Q: The target is [ribosomal protein bS18]-alanine N-acetyltransferase from Neisseriaceae.

Target sequence: MNIRPAATADMPALAALENACNPAPWSASQLQAALNPPNQLWLRTDAQGEITAMLAWQQLIDEAEIHLLNTAPAQRRQGHAQALLNALFQAASAHGIQRILLEVRAGNTAAQALYCRSGFIECGRRKGYYGGVEDAVLMEKTC

Starting binder: GVEKVFDEEEFKEESKDLSKKEVEEDVDLIFKAESMTFEEFYEKFKESLDKFKAEGVPREKLNPLYQALRDVAGYMNFGGIPRKQ

In silico complex, binder last:
């Protein structure tokens, strides 16, 4: 099990993972942009080098925002997303990040439970954020 | 060329009450002016934020400014605000 920054060579596998996980997947250009500062795009891989999860996040000044946290469907419930979050929390401490934010679909109760277990709390909602029909739950973690 | 790149007081007021669409329009106007990169905007924004913090402005009053910065970063880095999980 390994965590590393993504590179351009990873884009086909990342696009496939995004399409498998996100009802409104990011475009190829958006995934490519996530490789560049102030963005970070991290991968978790198995022993064979296959991608099991990805984390897209951004640091702006002393805050971070999680943009995507995807786990390959066949690899869910094996701690891959939690491992990426733990790596983010270590980097946040090293970079002086005081708060981590995210927005997550109101219906994505599995992700919300993961974030709650990781110390995030709900701090707001955006009505109809997803396609005019589903709210975003805004969550934050103080570091 | 760009006559004005960043007005600290105007941006602060706009970010407090702006809808998402209004921020999108303001960002487009600023960065179509050709004279400001995201890095230049980011550094001026950081200077303004540090000034507010030094004046004792509480974090809660700064949250809209951080949101505006995230919106600008979304447009400059992703060509729009990407949908999150």
């Amino acid at each position: 099990m390994n965590i590393r920054p993504a590179a351009t060579a990873d884009m086909p596998a990342l696009a496939a993972l995004e399409n498998a996980c996100n009802p409104a997947p990011w475009s190829a250009s958006q995934l490519q942009a996530a490789l560049n500062p102030p963005n970070q795009l991290w991968l978790r891989t198995d022993a064979q080098g296959e991608i099991t999860a990805m984390l897209a996040w951004q640091q702006l000044i002393d805050e971070a925002e999680i943009h995507l946290l995807n786990t390959a469907p066949a690899q869910r419930r094996q701690g891959h997303a939690q491992a990426l979050l733990n790596a983010l929390f270590q980097a946040a401490s090293a970079h002086g990040i005081q708060r981590i934010l995210l927005e997550v679909r109101a219906g994505n109760t599995a992700a919300q439970a993961l974030y709650c277990r990781s110390g995030f709390i709900e701090c707001g909602r955006r009505k109809g954020y997803y396609g005019g029909v589903e709210d975003a739950v805004l969550m934050e973690k103080t570091c | 060329g760009v006559e004005k790149v960043f007005d600290e007081e105007e941006f602060k007021e706009e970010s407090k009450d702006l809808s998402k669409k209004e921020v999108e329009e303001d960002v487009d106007l600023i960065f179509k002016a050709e004279s400001m990169t995201f890095e230049e905007f980011y550094e001026k924004f950081k200077e303004s934020l540090d000034k507010f913090k030094a004046e004792g402005v509480p974090r809660e009053k700064l949250n809209p400014l951080y949101q505006a910065l995230r919106d600008v970063a979304g447009y400059m880095n992703f060509g729009g605000i990407p949908r999150k999980q």

A: Every structure here is predicted, and each effect on binding is inferred by scoring the modelled interface rather than measured.

Q: The first round swaps N to R at position 63, in the binder's fourth helix. What happens?

A: Predicted affinity rises, and this becomes the running best. The asparagine hydrogen-bonds to target R99, whereas the arginine forms a salt bridge with target E140. Binder E60 also pairs with target R99. These gains seem to outweigh placing two arginines close together and losing binder K84's salt bridges to target E65 and E103.

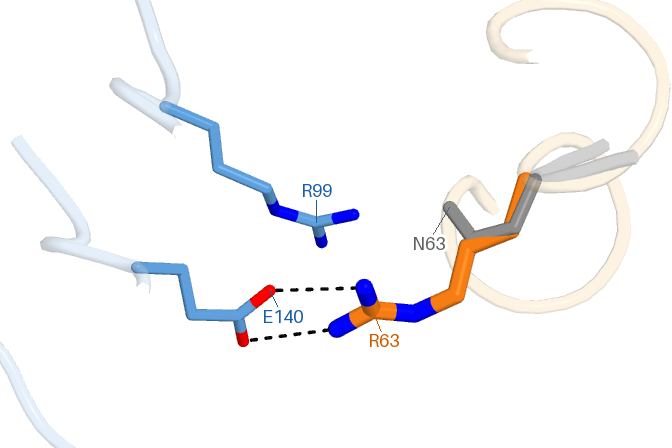
N to R at position 63, with the old side chain gray, the new one orange, and target R99 and E140 blue. These views use one predicted model apiece and draw its polar contacts as dashes; the description keeps to bonds found in a majority of the models.

Q: What about R to G at position 59, in the same helix?

A: That is predicted to weaken binding, so R59 stays. The arginine pairs with target D62 and E63 and rests against target Q98 and R99. Glycine has no side chain to do either job, and binder E60 loses its salt bridge too.

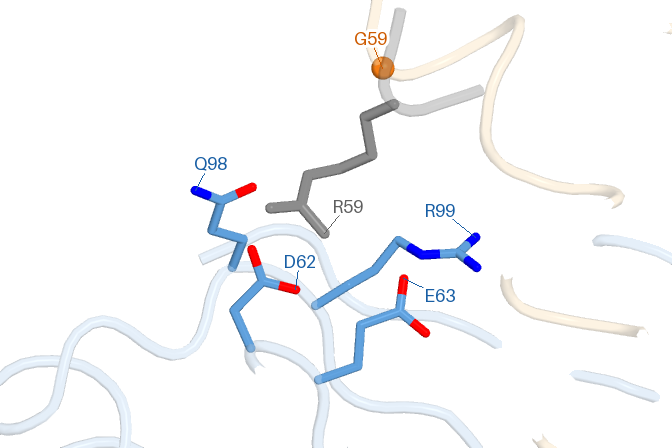
R to G at position 59, with target D62, E63, Q98 and R99.

Q: And R to Y at position 63?

A: It is inferior to the running best by the score. Tyrosine lies against target R99 but has no charge to offer target E140. The binder also shifts, gaining a salt bridge from its D71 to target R126 while losing the one from its E60 to target R99.

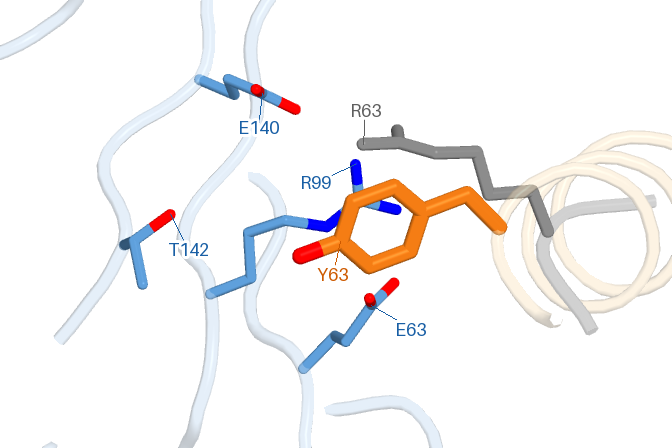
R to Y at position 63, with target E63, R99 and E140.

Q: How does R to L at position 63 fare?

A: Predicted affinity falls sharply, and R63 is kept. Leucine finds no lasting partner, and both the bridge to target E140 and binder E60's bridge disappear. A nonpolar side chain probably suits this charged patch poorly.

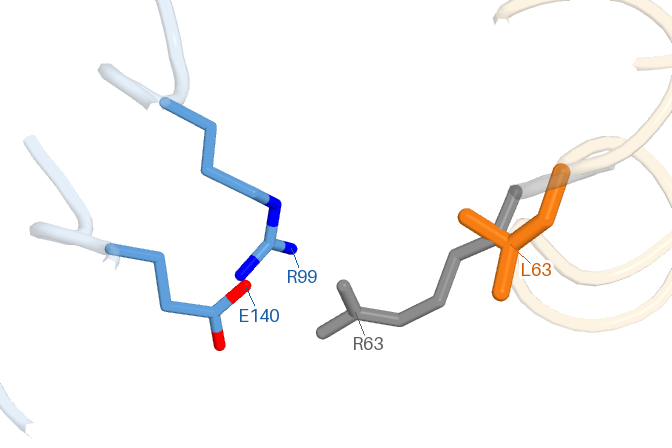
R to L at position 63, with target R99 and E140.

Q: In the binder's third helix, what does K to P at position 46 do?

A: It is predicted to be strongly deleterious and is dropped. The lysine sits against target I61, but the proline variant cannot be placed reliably on the target. Proline lacks the backbone hydrogen-bond donor that a helix needs, so it may distort this segment.

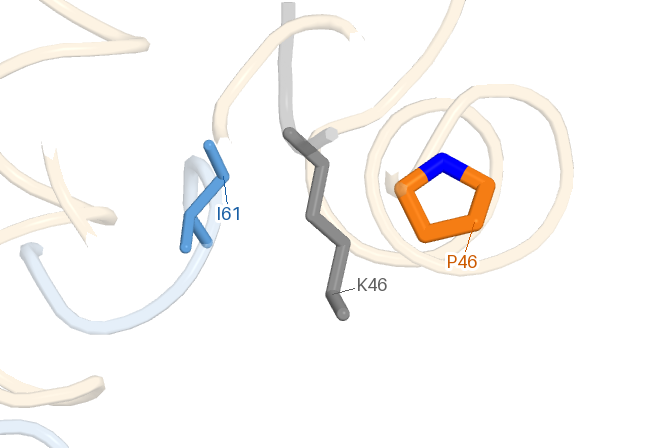
K to P at position 46, overlaid on the earlier design's pose, with target I61.

Q: This round combines D to I at position 26 with K to S at position 84. What follows?

A: The pair is predicted to boost binding, and both swaps carry forward. Binder position 26, in the second helix, has no stable target contact before or after. In the binder's tail loop, K84 only grazes the target, while S84 hydrogen-bonds to the backbone of target E103 and, through its own backbone, to target Y130. Binder Q85 adds a backbone hydrogen bond with target R105. A smaller residue may let the tail settle, but neither swap can be credited alone.

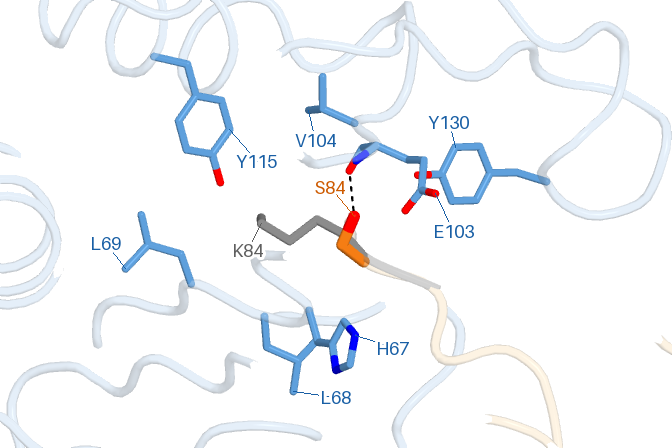
K to S at position 84, with target residues including H67, E103 and Y130.

Q: Next door in that loop, what about R to H at position 83?

A: The swap is predicted to be neutral, so R83 remains. Histidine gives up the hydrogen bond to target Y129's backbone, but keeps the backbone hydrogen bond to target W26 and lies against target Y129 and Y130, perhaps an even trade.

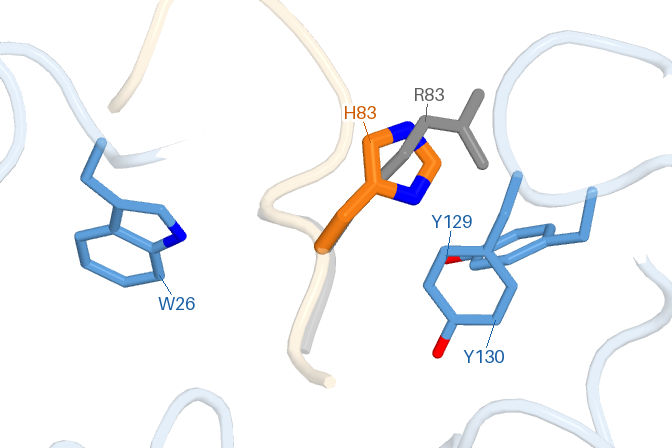
R to H at position 83, with target W26, Y129 and Y130.

Q: What comes of R to N at position 63 together with Y to R at position 66?

A: They are predicted to diminish binding, and neither is kept. Binder Y66 hydrogen-bonds to target D62, while R66 forms salt bridges with target D62 and E63. However, binder N63 hardly reaches the target, and the bridge to target E140 goes, as does binder E60's. That fits the earlier preference for arginine at 63, though the change at 66 may also contribute.

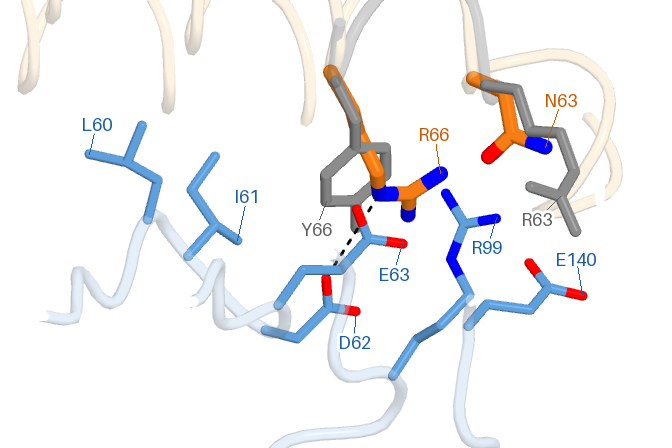
R to N at position 63 and Y to R at position 66, with target D62, E63, R99 and E140.

Q: And F to T at position 78, in the fourth helix, plus R to L at position 83?

A: Predicted affinity is about the same, and the running best stands. Binder F78 leans on target W26 and Q30, and binder R83 hydrogen-bonds to target W26 and Y129, whereas both replacements merely brush the surface. The contacts do not explain why this costs so little.

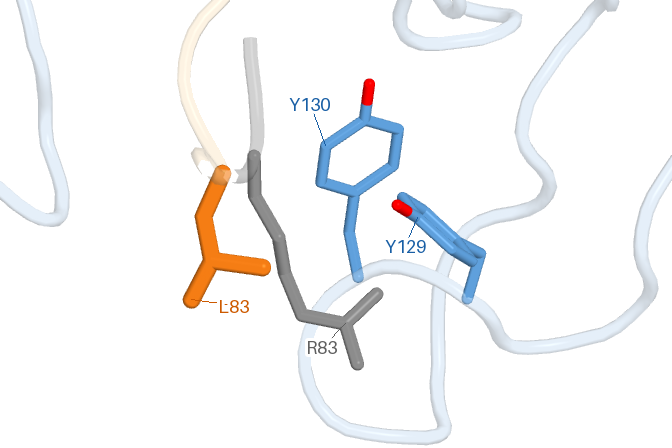
R to L at position 83, with target Y129 and Y130.

Q: How about N to L at position 77, also in the fourth helix?

A: This is predicted to strengthen binding and joins the running best. Asparagine only skims target A33, P38 and N39, while leucine settles against P38, whose nonpolar ring plausibly prefers a hydrophobic neighbor. Binder F78 also gains contact with target A33 and H67 and a backbone hydrogen bond to target Q30.

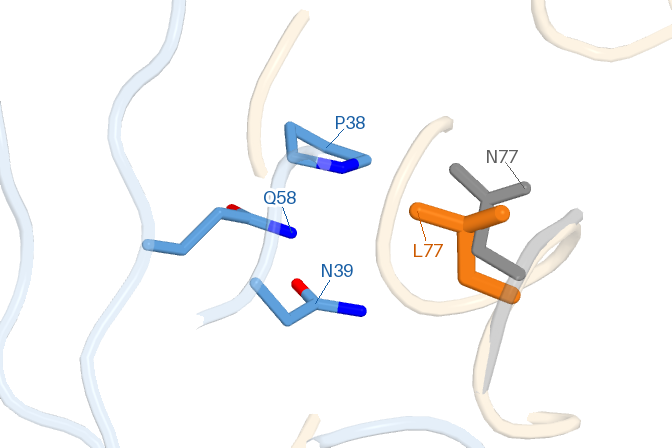
N to L at position 77, with target P38, N39 and Q58.

Q: What does K to Y at position 46 give?

A: Predicted binding hardly changes, so K46 stays. Both side chains rest on target I61, suggesting that an aromatic ring serves as well as lysine's hydrocarbon stem. A new hydrogen bond from binder Q67 to target R126 brings no evident advantage.

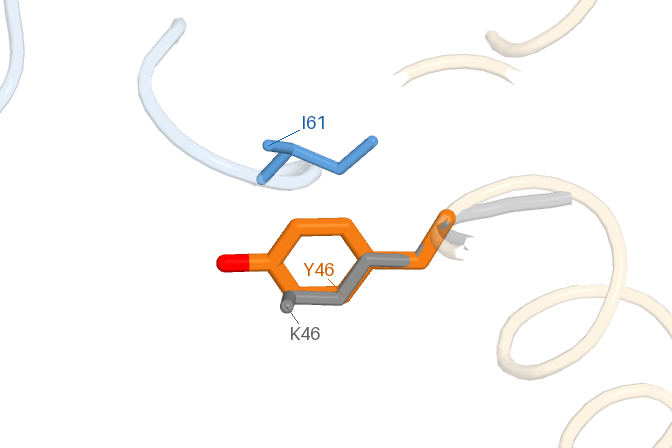
K to Y at position 46, with target I61.

Q: One helical turn away, what about Y to L at position 42?

A: It is level with the running best by the score and is not adopted. Tyrosine covers target L60 and I61 and hydrogen-bonds to the latter's backbone. Leucine keeps only the packing against I61, but binder F38 now meets target L60, which may compensate.

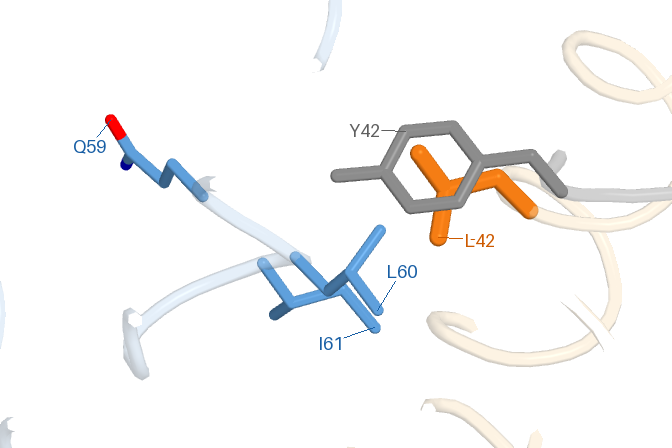
Y to L at position 42, with target Q59, L60 and I61.

Q: Suppose Y to G at position 42 comes with R to N at position 70, in the fourth helix?

A: Predicted affinity falls steeply, and both swaps are discarded. Glycine leaves only a glancing contact with target I61. Binder R70 lies along target L60, E65 and L101 and pairs with target E63, whereas asparagine reaches only E65, with a hydrogen bond. Both swaps remove packing around target L60, a likely cause, but their shares cannot be separated.

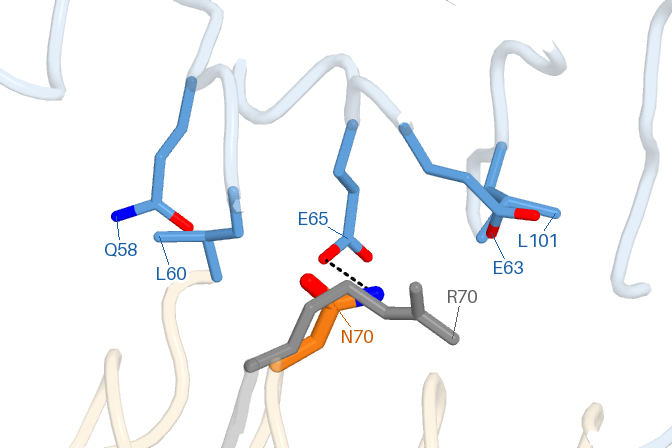
R to N at position 70, with target L60, E63, E65 and L101.

Q: What is the effect of Y to F at position 66?

A: It is predicted to be neutral, leaving Y66 in place. Removing the hydroxyl ends the hydrogen bond to target D62, but the ring still meets target E63 and now touches target I61. That hydrogen bond therefore looks dispensable.

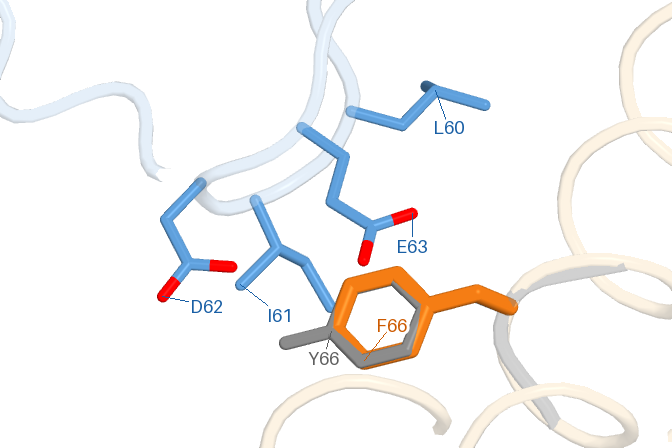
Y to F at position 66, with target I61, D62 and E63.

Q: And R to Y at position 70?

A: Binding is predicted to weaken, so R70 is retained. Tyrosine fits against target Q58, L60, A64 and E65 and hydrogen-bonds to the nearby backbone, but forfeits the salt bridge with target E63 and the contact with target L101. Positive charge may matter more beside these acidic residues than extra contacts do.

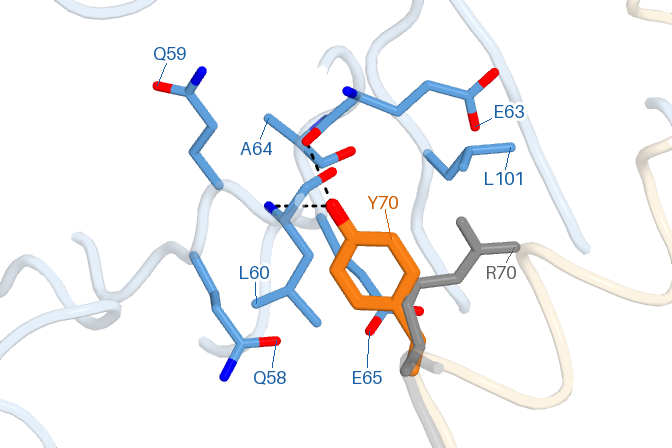
R to Y at position 70, with target Q58, L60, E63, A64, E65 and L101.

Q: In the third helix, how does K to H at position 53 compare?

A: Predicted affinity holds roughly steady, and K53 stays. Lysine forms a salt bridge with target D62, while histidine makes no persistent contact. The bridge may be redundant, since binder R59 also pairs with that aspartate.

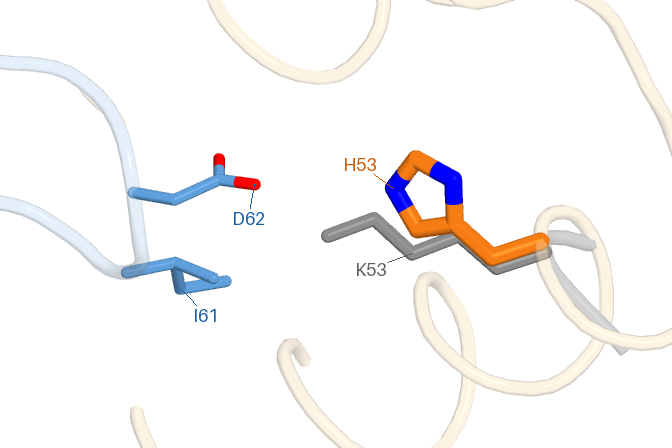
K to H at position 53, with target I61 and D62.

Q: Which design is best overall?

A: It carries D to I at position 26, N to R at position 63, N to L at position 77 and K to S at position 84. It is predicted to bind far more strongly than the starting design, and its interface is modelled with confidence.

Its sequence is: GVEKVFDEEEFKEESKDLSKKEVEEIVDLIFKAESMTFEEFYEKFKESLDKFKAEGVPREKLRPLYQALRDVAGYMLFGGIPRSQ

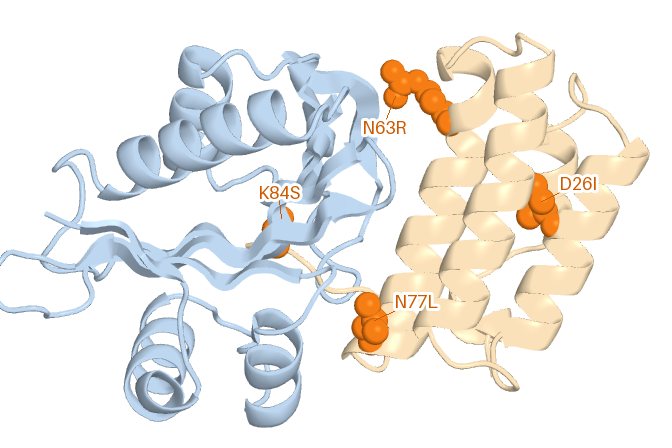
The whole final complex, with the target pale blue, the binder pale orange and the side chains that differ from the start as orange spheres.

Q: What does this target want from a binder?

A: The predictions favor arginines along the binder's fourth helix: at 59 facing target D62 and E63, at 63 reaching target E140, and at 70 pairing with target E63. Every variant with an uncharged residue at one of these positions ranks below its arginine counterpart.

They also favor nonpolar cover for target L60 and I61, supplied by binder Y42, K46, L49 and L69, and a leucine at binder position 77 against target P38. In the tail, a small polar serine at 84 is favored, though the evidence comes only alongside isoleucine at 26.

There is some latitude: the binder tolerates leucine at 42, tyrosine at 46, histidine at 53 or 83, phenylalanine at 66, and threonine at 78 paired with leucine at 83. The predictions argue most strongly against proline at helical position 46, leucine at 63 in the charged patch, and shrinking the side chains at 42 and 70 together.